Nanobody design against a bacterial SnoaL-like protein

The target was a bacterial SnoaL-like domain-containing protein, possibly a single domain of it.

Target sequence: MSSPDAVPPSEAADRLAIRRLVDAYAHCADRRDAEGQLALFTEDSRFLVHLDATAAEPTQELHGRAALAPVFADLDQYRATTHFNGQSTVALDGDRAEGETYCLAHHVSSGPDDERTIMIASIRYLDRFVKQDGDWLFAERRLLVDWTETRPCKP

Starting nanobody: QVQLQESGGGLVQPGGSLRLSCAASGFTFSNYLMNWVRQAPGEGREWVSSITSKGGRTYYADSVKGRFTIARDNVKNTLYLLMDSLKSDDTAVYYCARANVFDYSGDPDAYSWGQGTQVTVSS

This is the structural model for those sequences.
Amino acid sequence: MSSPDAVPPSEAADRLAIRRLVDAYAHCADRRDAEGQLALFTEDSRFLVHLDATAAEPTQELHGRAALAPVFADLDQYRATTHFNGQSTVALDGDRAEGETYCLAHHVSSGPDDERTIMIASIRYLDRFVKQDGDWLFAERRLLVDWTETRPCKP
Amino acid sequence: QVQLQESGGGLVQPGGSLRLSCAASGFTFSNYLMNWVRQAPGEGREWVSSITSKGGRTYYADSVKGRFTIARDNVKNTLYLLMDSLKSDDTAVYYCARANVFDYSGDPDAYSWGQGTQVTVSS
């Protein structure tokens, strides 16, 4: 008797591809692969940032790869980053999907006198995905900052 | 690349008004949250006001709330600060600043800065 929770092979492949996409974003960011990170998005994608996660309107909006390119390149300013992805859920509907992924973003900076600080942000990504020519891409990534902390870190 | 040029500062008596402007170029102005930050001589930088990329929300430091108004014109790529009821404590260099998209802490050291405009409030 088959389980009512069995996942069809094509759905399983899509869910794995979407998880790889979400993780590729973090990996590209942390390796400073700005072109690779940009390639994960559709040409006319939306990227939305809510510094206040309770606000309905975003604090910043970016439309299309052209707007995203300098933003991903700006990650070069940090001495190190780690985007640690956590729990992720995805609702799949054919060639479209929506998801939520938790992330702890870590940004290490050097300040005056070579002092090191680390900023940690608890993030939820609310994502819309689309499959184009067999590849899953971000159509929209909405970044909600739930909290941050900043503290000294040792070299 | 990113260029921010402030203007409109000057000498004014207590209770007076000034309107600061900031011309932005080298980036898509309408995509970014914009800020006014000020620095008095010998002091650290003090955040004054912010406005969301489309202008739907504005934020003010307690020290200026009710006296200052931030605005933007996304067609002209210009940020404004209307300052009313000026006090001697408002004397500072005022900077237009763009936050980096991924700077979640709001640390002014991470901003792209203009050259500043001097505001002096004295009798």

The site combined helices and strands, with hydrophobic side chains bordered by polar ones. At the start, binder Val101, Phe102 and Tyr104 in CDR3 met the hydrophobic surface, while CDR1 and CDR2 lay along target residues Thr59 to Leu62. Numbering is sequential along each chain and follows no antibody scheme. All structures and binding outcomes were computer predictions, not measurements. Each step was compared with the reference, the best design up to that point, and every mutation was in the binder.

1. With p.Ser53Gly in CDR2 and p.Asp103Gly in CDR3, predicted affinity was much lower. Ser53 had formed a backbone hydrogen bond with target Thr59, while Asp103 had only grazed target Tyr78. The variant could not be placed reliably. The glycines may have made the loops too flexible, though their effects were not separated.

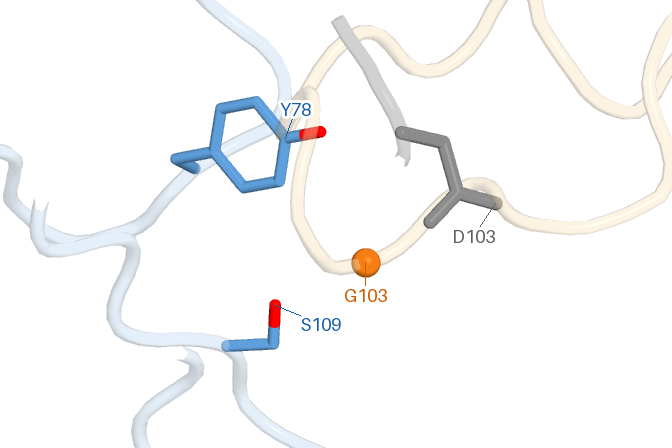
The p.Asp103Gly change is overlaid on the earlier pose near target Tyr78 and Ser109, with the old side chain gray, the new residue orange and target residues blue. In every panel, a dashed line is a polar contact in that particular model; the text goes by what most predictions agree on, which may be fewer bonds.

2. The CDR3 pair p.Phe102Tyr and p.Ser105His reduced predicted binding. Phe102 had rested against target Phe47, Val71, Phe72 and Leu75. Tyrosine lost Phe47, reached target His107 and hydrogen-bonded to target Gln37, while His105 leaned on target Met119 and Thr148. The pose shifted, moving binder Leu33 toward target Pro70 and Asp74. A hydroxyl may have been costly in these nonpolar surroundings, but the histidine could also have been responsible.

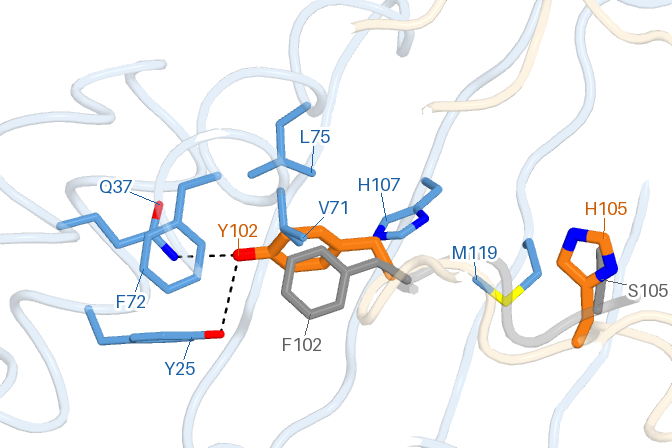
Mutations p.Phe102Tyr and p.Ser105His are shown with target Gln37, Val71, Phe72, Leu75, His107 and Met119.

3. Combining p.Phe29Ile in CDR1 with p.Ser53Leu in CDR2 improved predicted binding, and this variant became the reference. Position 53 traded its backbone hydrogen bond for broader packing along target Pro58 to Glu61. Binder Asn31 gained a backbone hydrogen bond to target Glu61, and binder Tyr32 met target Gln60 and Leu62, although some neighboring contacts were lost. Neither residue at position 29 touched the target consistently, so leucine offered the more visible explanation, but an indirect effect of Ile29 remained possible.

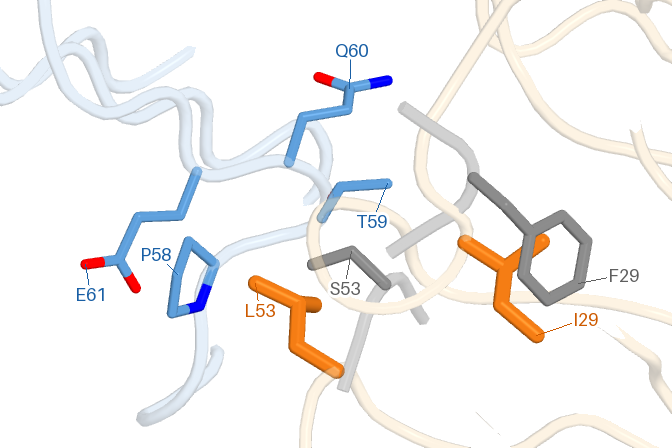
Mutations p.Ser53Leu and p.Phe29Ile appear with target Pro58, Thr59, Gln60 and Glu61.

4. After p.Ser105Ala in CDR3, predicted affinity was lower. Serine had brushed target Met119, Thr148 and Thr150, and alanine stayed loosely near Met119 and Thr148. Binder Tyr104 gained target Leu51, but binder Thr52 left target Glu57, and the backbone of binder Phe102 lost a hydrogen bond to target His107. The serine hydroxyl may therefore have helped to shape the loop.

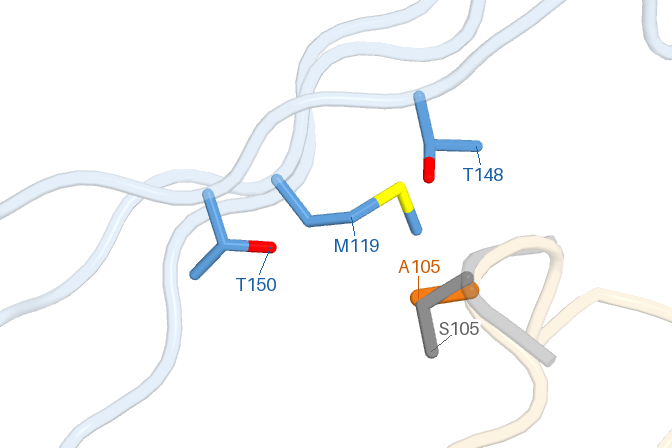
Target Met119, Thr148 and Thr150 are drawn around p.Ser105Ala.

5. Introducing p.Leu33Ile in CDR1 and p.Ser105Arg in CDR3 reduced predicted binding. Ile33 preserved leucine's packing and backbone hydrogen bond with target Thr59, and Arg105 lay against target Met119, which serine had only skimmed. These contacts did not explain the decline.

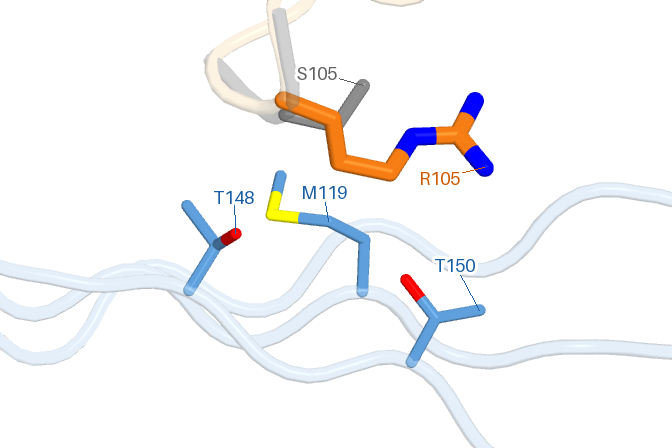
The p.Ser105Arg change is shown beside target Met119, Thr148 and Thr150.

6. For p.Phe102Met with p.Tyr104Thr, both in CDR3, predicted affinity was far lower. The Phe102 ring had occupied the pocket around target Phe47 and Phe72, while Tyr104 had covered target His107, Met119, Ala121, Ile123, Leu143 and Val145. No dependable pose emerged. A flexible methionine and a short threonine probably could not replace the broad nonpolar faces of the rings.

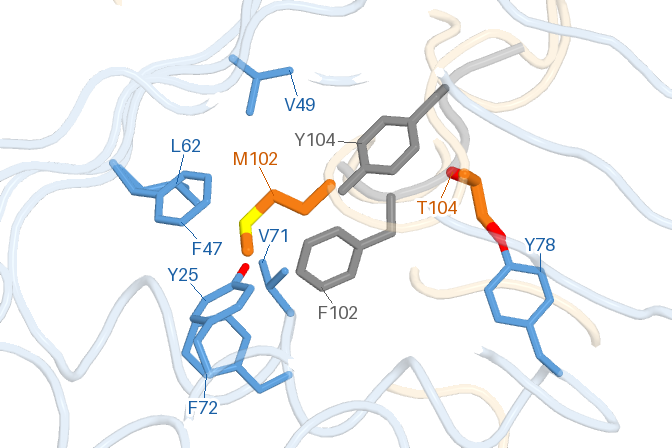
Mutations p.Phe102Met and p.Tyr104Thr are drawn with target Tyr25, Phe47, Val49, Leu62, Val71, Phe72 and Tyr78.

7. Together, p.Val101Phe and p.Ser105Tyr in CDR3 sharply reduced predicted binding. Val101 had fitted against target Gln60 and Val71, and Ser105 had made only glancing contacts. The variant's placement was uncertain. Either new ring could have crowded a space suited to a small residue.

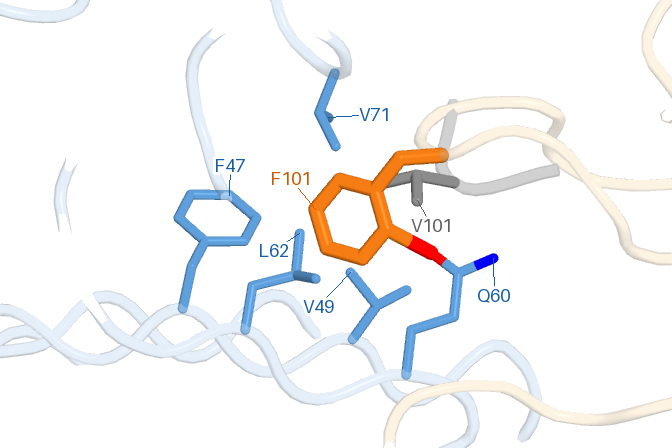
Target Phe47, Val49, Gln60, Leu62 and Val71 are shown around p.Val101Phe.

8. The CDR3 mutations p.Asn100Ser and p.Val101Leu gave much lower predicted affinity. Asn100 had made scant contact with target Gln60, beside the more closely packed Val101, and the new complex could not be modelled with confidence. Taken with step 7, this suggested a preference for compact, beta-branched valine, although neither step changed it alone.

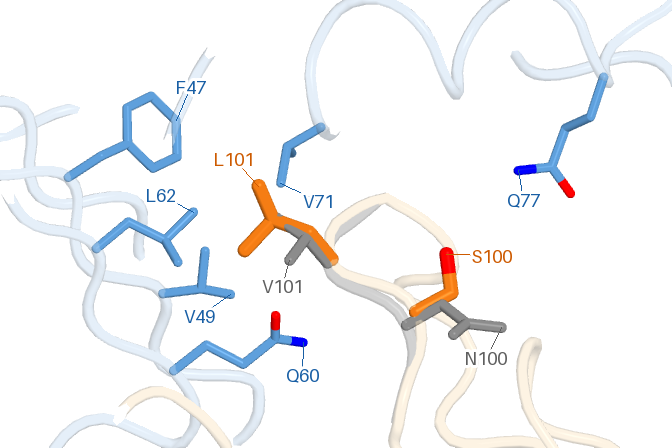
Mutations p.Val101Leu and p.Asn100Ser appear with target Phe47, Val49, Gln60, Leu62, Val71 and Gln77.

9. When p.Arg57Ser in CDR2 accompanied p.Asn100Ser in CDR3, predicted binding was reduced. The salt bridge from Arg57 to target Glu57 gave way to a marginal contact, a plausible cost, and Ser100 only skirted target Gln60 and Gln77. The milder decline than in step 8, which shared Ser100, pointed further to Leu101 as a liability there.

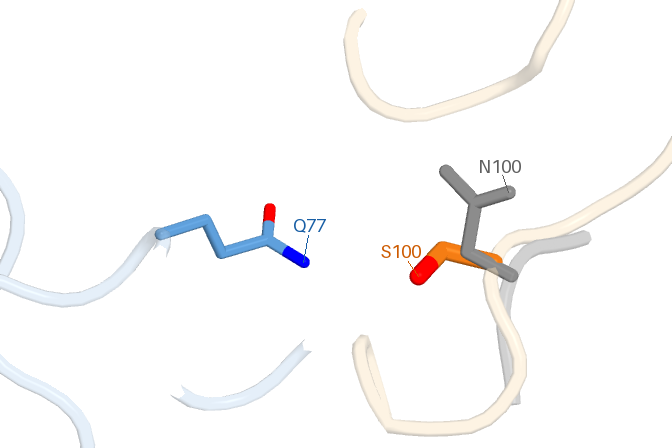
The p.Asn100Ser change is shown near target Gln77.

10. On its own, p.Ser105Lys in CDR3 made predicted affinity far lower. Lysine pressed on target Met119 more than serine had, but the salt bridge from binder Arg57 to target Glu57 disappeared, as did the hydrogen bond from the binder Phe102 backbone to target His107. A long, charged side chain beside a hydrophobic patch may have disturbed the wider interface. The step 3 design remained the reference.

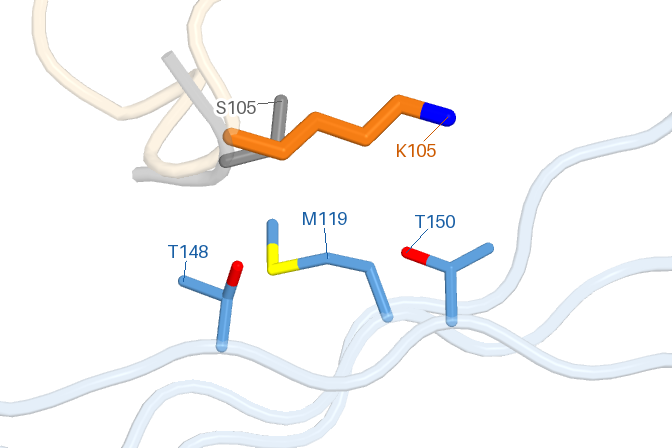
Target Met119, Thr148 and Thr150 are drawn beside p.Ser105Lys.

11. With p.Asn31Lys in CDR1, predicted affinity was higher, and the mutation was carried forward. Asn31 had contacted target Glu61 and Leu62, whereas Lys31 had no lasting partner. The nanobody shifted: binder Tyr32 and Leu33 gave up contacts along the target strand, Leu33 settled on the helical target residues Val71 and Asp74, and binder framework residue Trp47 reached target Ala66. The gain seemed to come from this new seating, since the lysine itself held nothing.

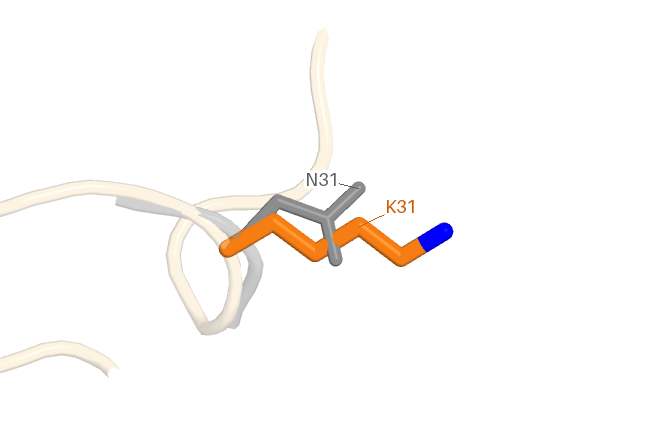
The p.Asn31Lys change is shown with the old binder laid onto the new pose and no target residue close enough to draw.

12. Pairing p.Leu33Tyr in CDR1 with p.Tyr104Leu in CDR3 greatly reduced predicted binding. Leu33 had nestled against target Pro70, Val71 and Asp74, and Tyr104 had spanned the hydrophobic patch around target Ile123. No reliable pose was found. Crowding at position 33, loss of the ring at 104, or both could have accounted for it.

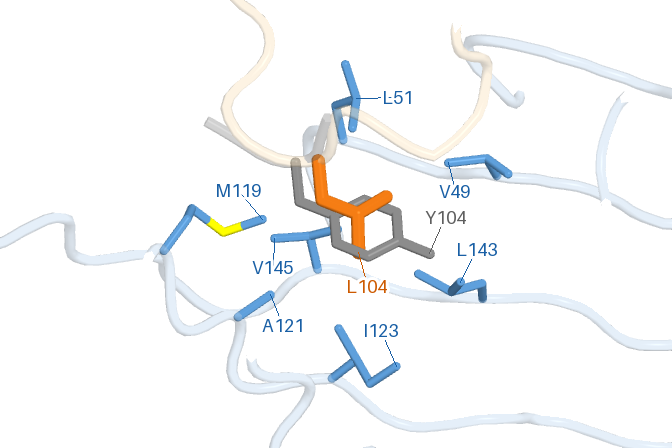
The p.Tyr104Leu change appears among target Val49, Leu51, Met119, Ala121, Ile123, Leu143 and Val145.

13. After p.Leu53Ser in CDR2 and p.Tyr104Phe in CDR3, predicted binding improved, and both entered the reference. In the shifted pose, Leu53 had lain against target Asp74 and Gln77. The restored serine kept the backbone hydrogen bond to Asp74 and added a side-chain bond to it. Phe104 retained tyrosine's patch apart from target Leu51. Binder Lys54, Tyr59 and Val101 gained target Gln77, Ala73 and Phe47, respectively, while hydrogen bonds to target Gln77 and Tyr78 were lost. A hydroxyl beside a carboxylate and a plain ring on nonpolar surface both made chemical sense, but the credit could not be divided.

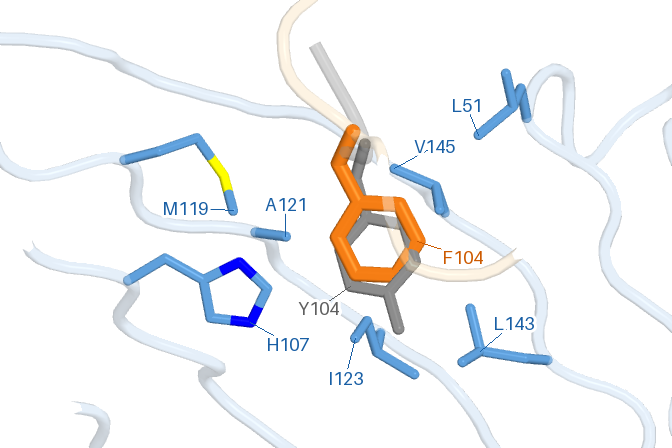
Target Leu51, His107, Met119, Ala121, Ile123, Leu143 and Val145 are drawn around p.Tyr104Phe.

14. The single CDR3 mutation p.Asn100Arg lowered predicted affinity. Asparagine had hydrogen-bonded to target Asp74, and arginine, despite its positive charge, bonded to target Gln77 instead. Binder Phe102 picked up target Tyr78 and Leu143, but binder Val101 lost target Phe47. Asparagine's length and polar group apparently fitted this spot better.

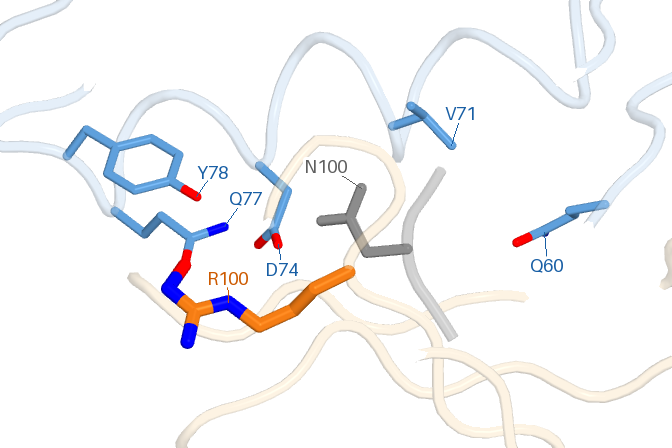
The p.Asn100Arg change is shown with target Gln60, Val71, Asp74, Gln77 and Tyr78.

15. In CDR3, p.Phe102His with p.Phe104Tyr left predicted binding essentially unchanged, and the reference was retained. His102 lost target Phe47 and Phe72, kept target Val71 and Leu75, and formed hydrogen bonds with target Val71 and Tyr78. Tyr104 covered the same patch as phenylalanine, plus target Ala105. New polar bonds may have offset lost packing, or the two mutations may have offset each other.

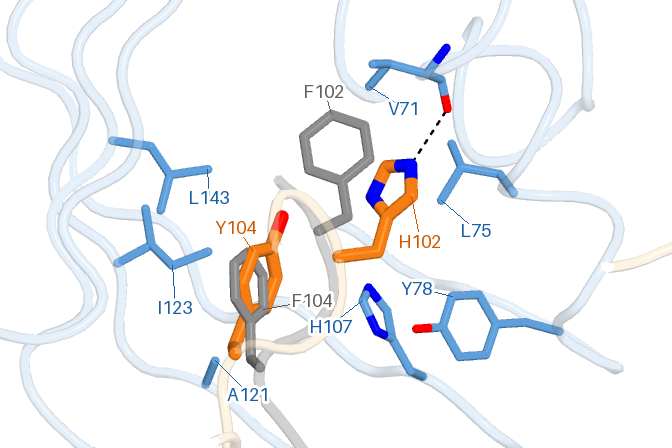
Mutations p.Phe104Tyr and p.Phe102His appear with target Val71, Leu75, Tyr78, His107, Ala121, Ile123 and Leu143.

16. With p.Ser53Pro in CDR2 and p.Phe102Glu in CDR3, predicted affinity was much lower. Proline, which lacks both a hydroxyl and a backbone NH, lost the hydrogen bonds to target Asp74, and binder Lys54 and Tyr59 lost helix contacts. Glu102 bonded to target His83 and His107 but left target Phe47, Val71 and Phe72. Placing a charge in that largely nonpolar pocket probably added to the cost.

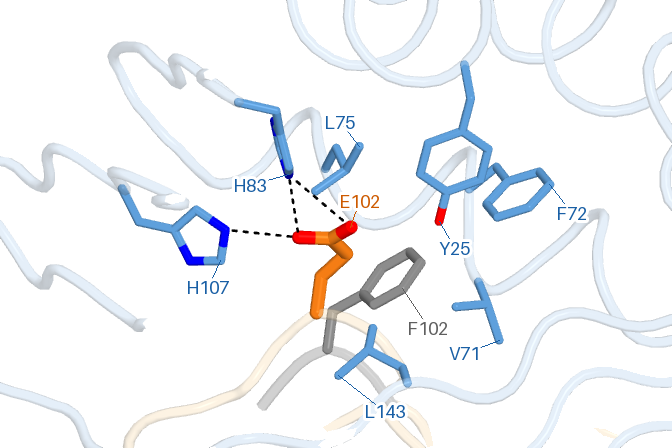
Target Tyr25, Val71, Phe72, Leu75, His83, His107 and Leu143 are drawn around p.Phe102Glu.

The best design overall came from step 13, with far higher predicted affinity than the start. It carried p.Phe29Ile, p.Asn31Lys and p.Tyr104Phe, position 53 having returned to serine. Its interface was modelled with confidence, although binder Asp62 sat near the like-charged target Glu43.

Final nanobody: QVQLQESGGGLVQPGGSLRLSCAASGFTISKYLMNWVRQAPGEGREWVSSITSKGGRTYYADSVKGRFTIARDNVKNTLYLLMDSLKSDDTAVYYCARANVFDFSGDPDAYSWGQGTQVTVSS

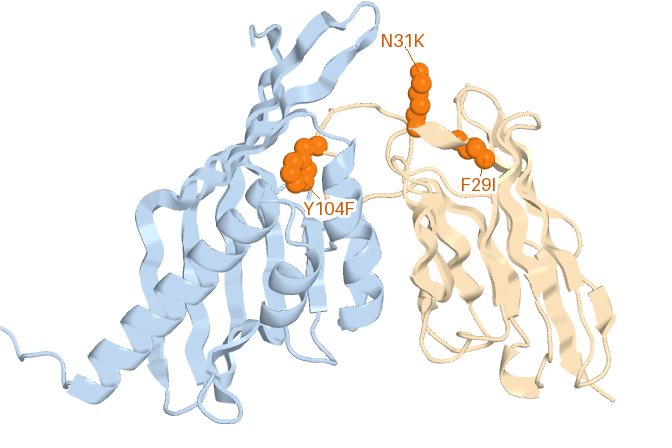
The final complex is shown with the target pale blue, the binder pale orange and the side chains that differ from the start as orange spheres.

The predictions favored a binder built around a hydrophobic stretch of CDR3: compact valine at 101 against target Phe47, Val49 and Leu62, a ring at 102 against target Val71, Phe72 and Leu75, and another at 104 over target Met119, Ile123 and Val145. Phenylalanine suited both ring positions, with the His102 and Tyr104 pair about equal. Around this core, they favored short polar residues at binder positions 53 and 100 bonding to target Asp74, and binder Leu33, Trp47 and Tyr59 on the helical surface around target Pro70, a seating that accompanied Lys31. They disfavored every variant that replaced binder Ser105 or Asn100. On the evidence of paired mutations only, they also argued against larger residues at 101, nonaromatic ones at 102 or 104, glycine or proline at 53, and glycine at 103.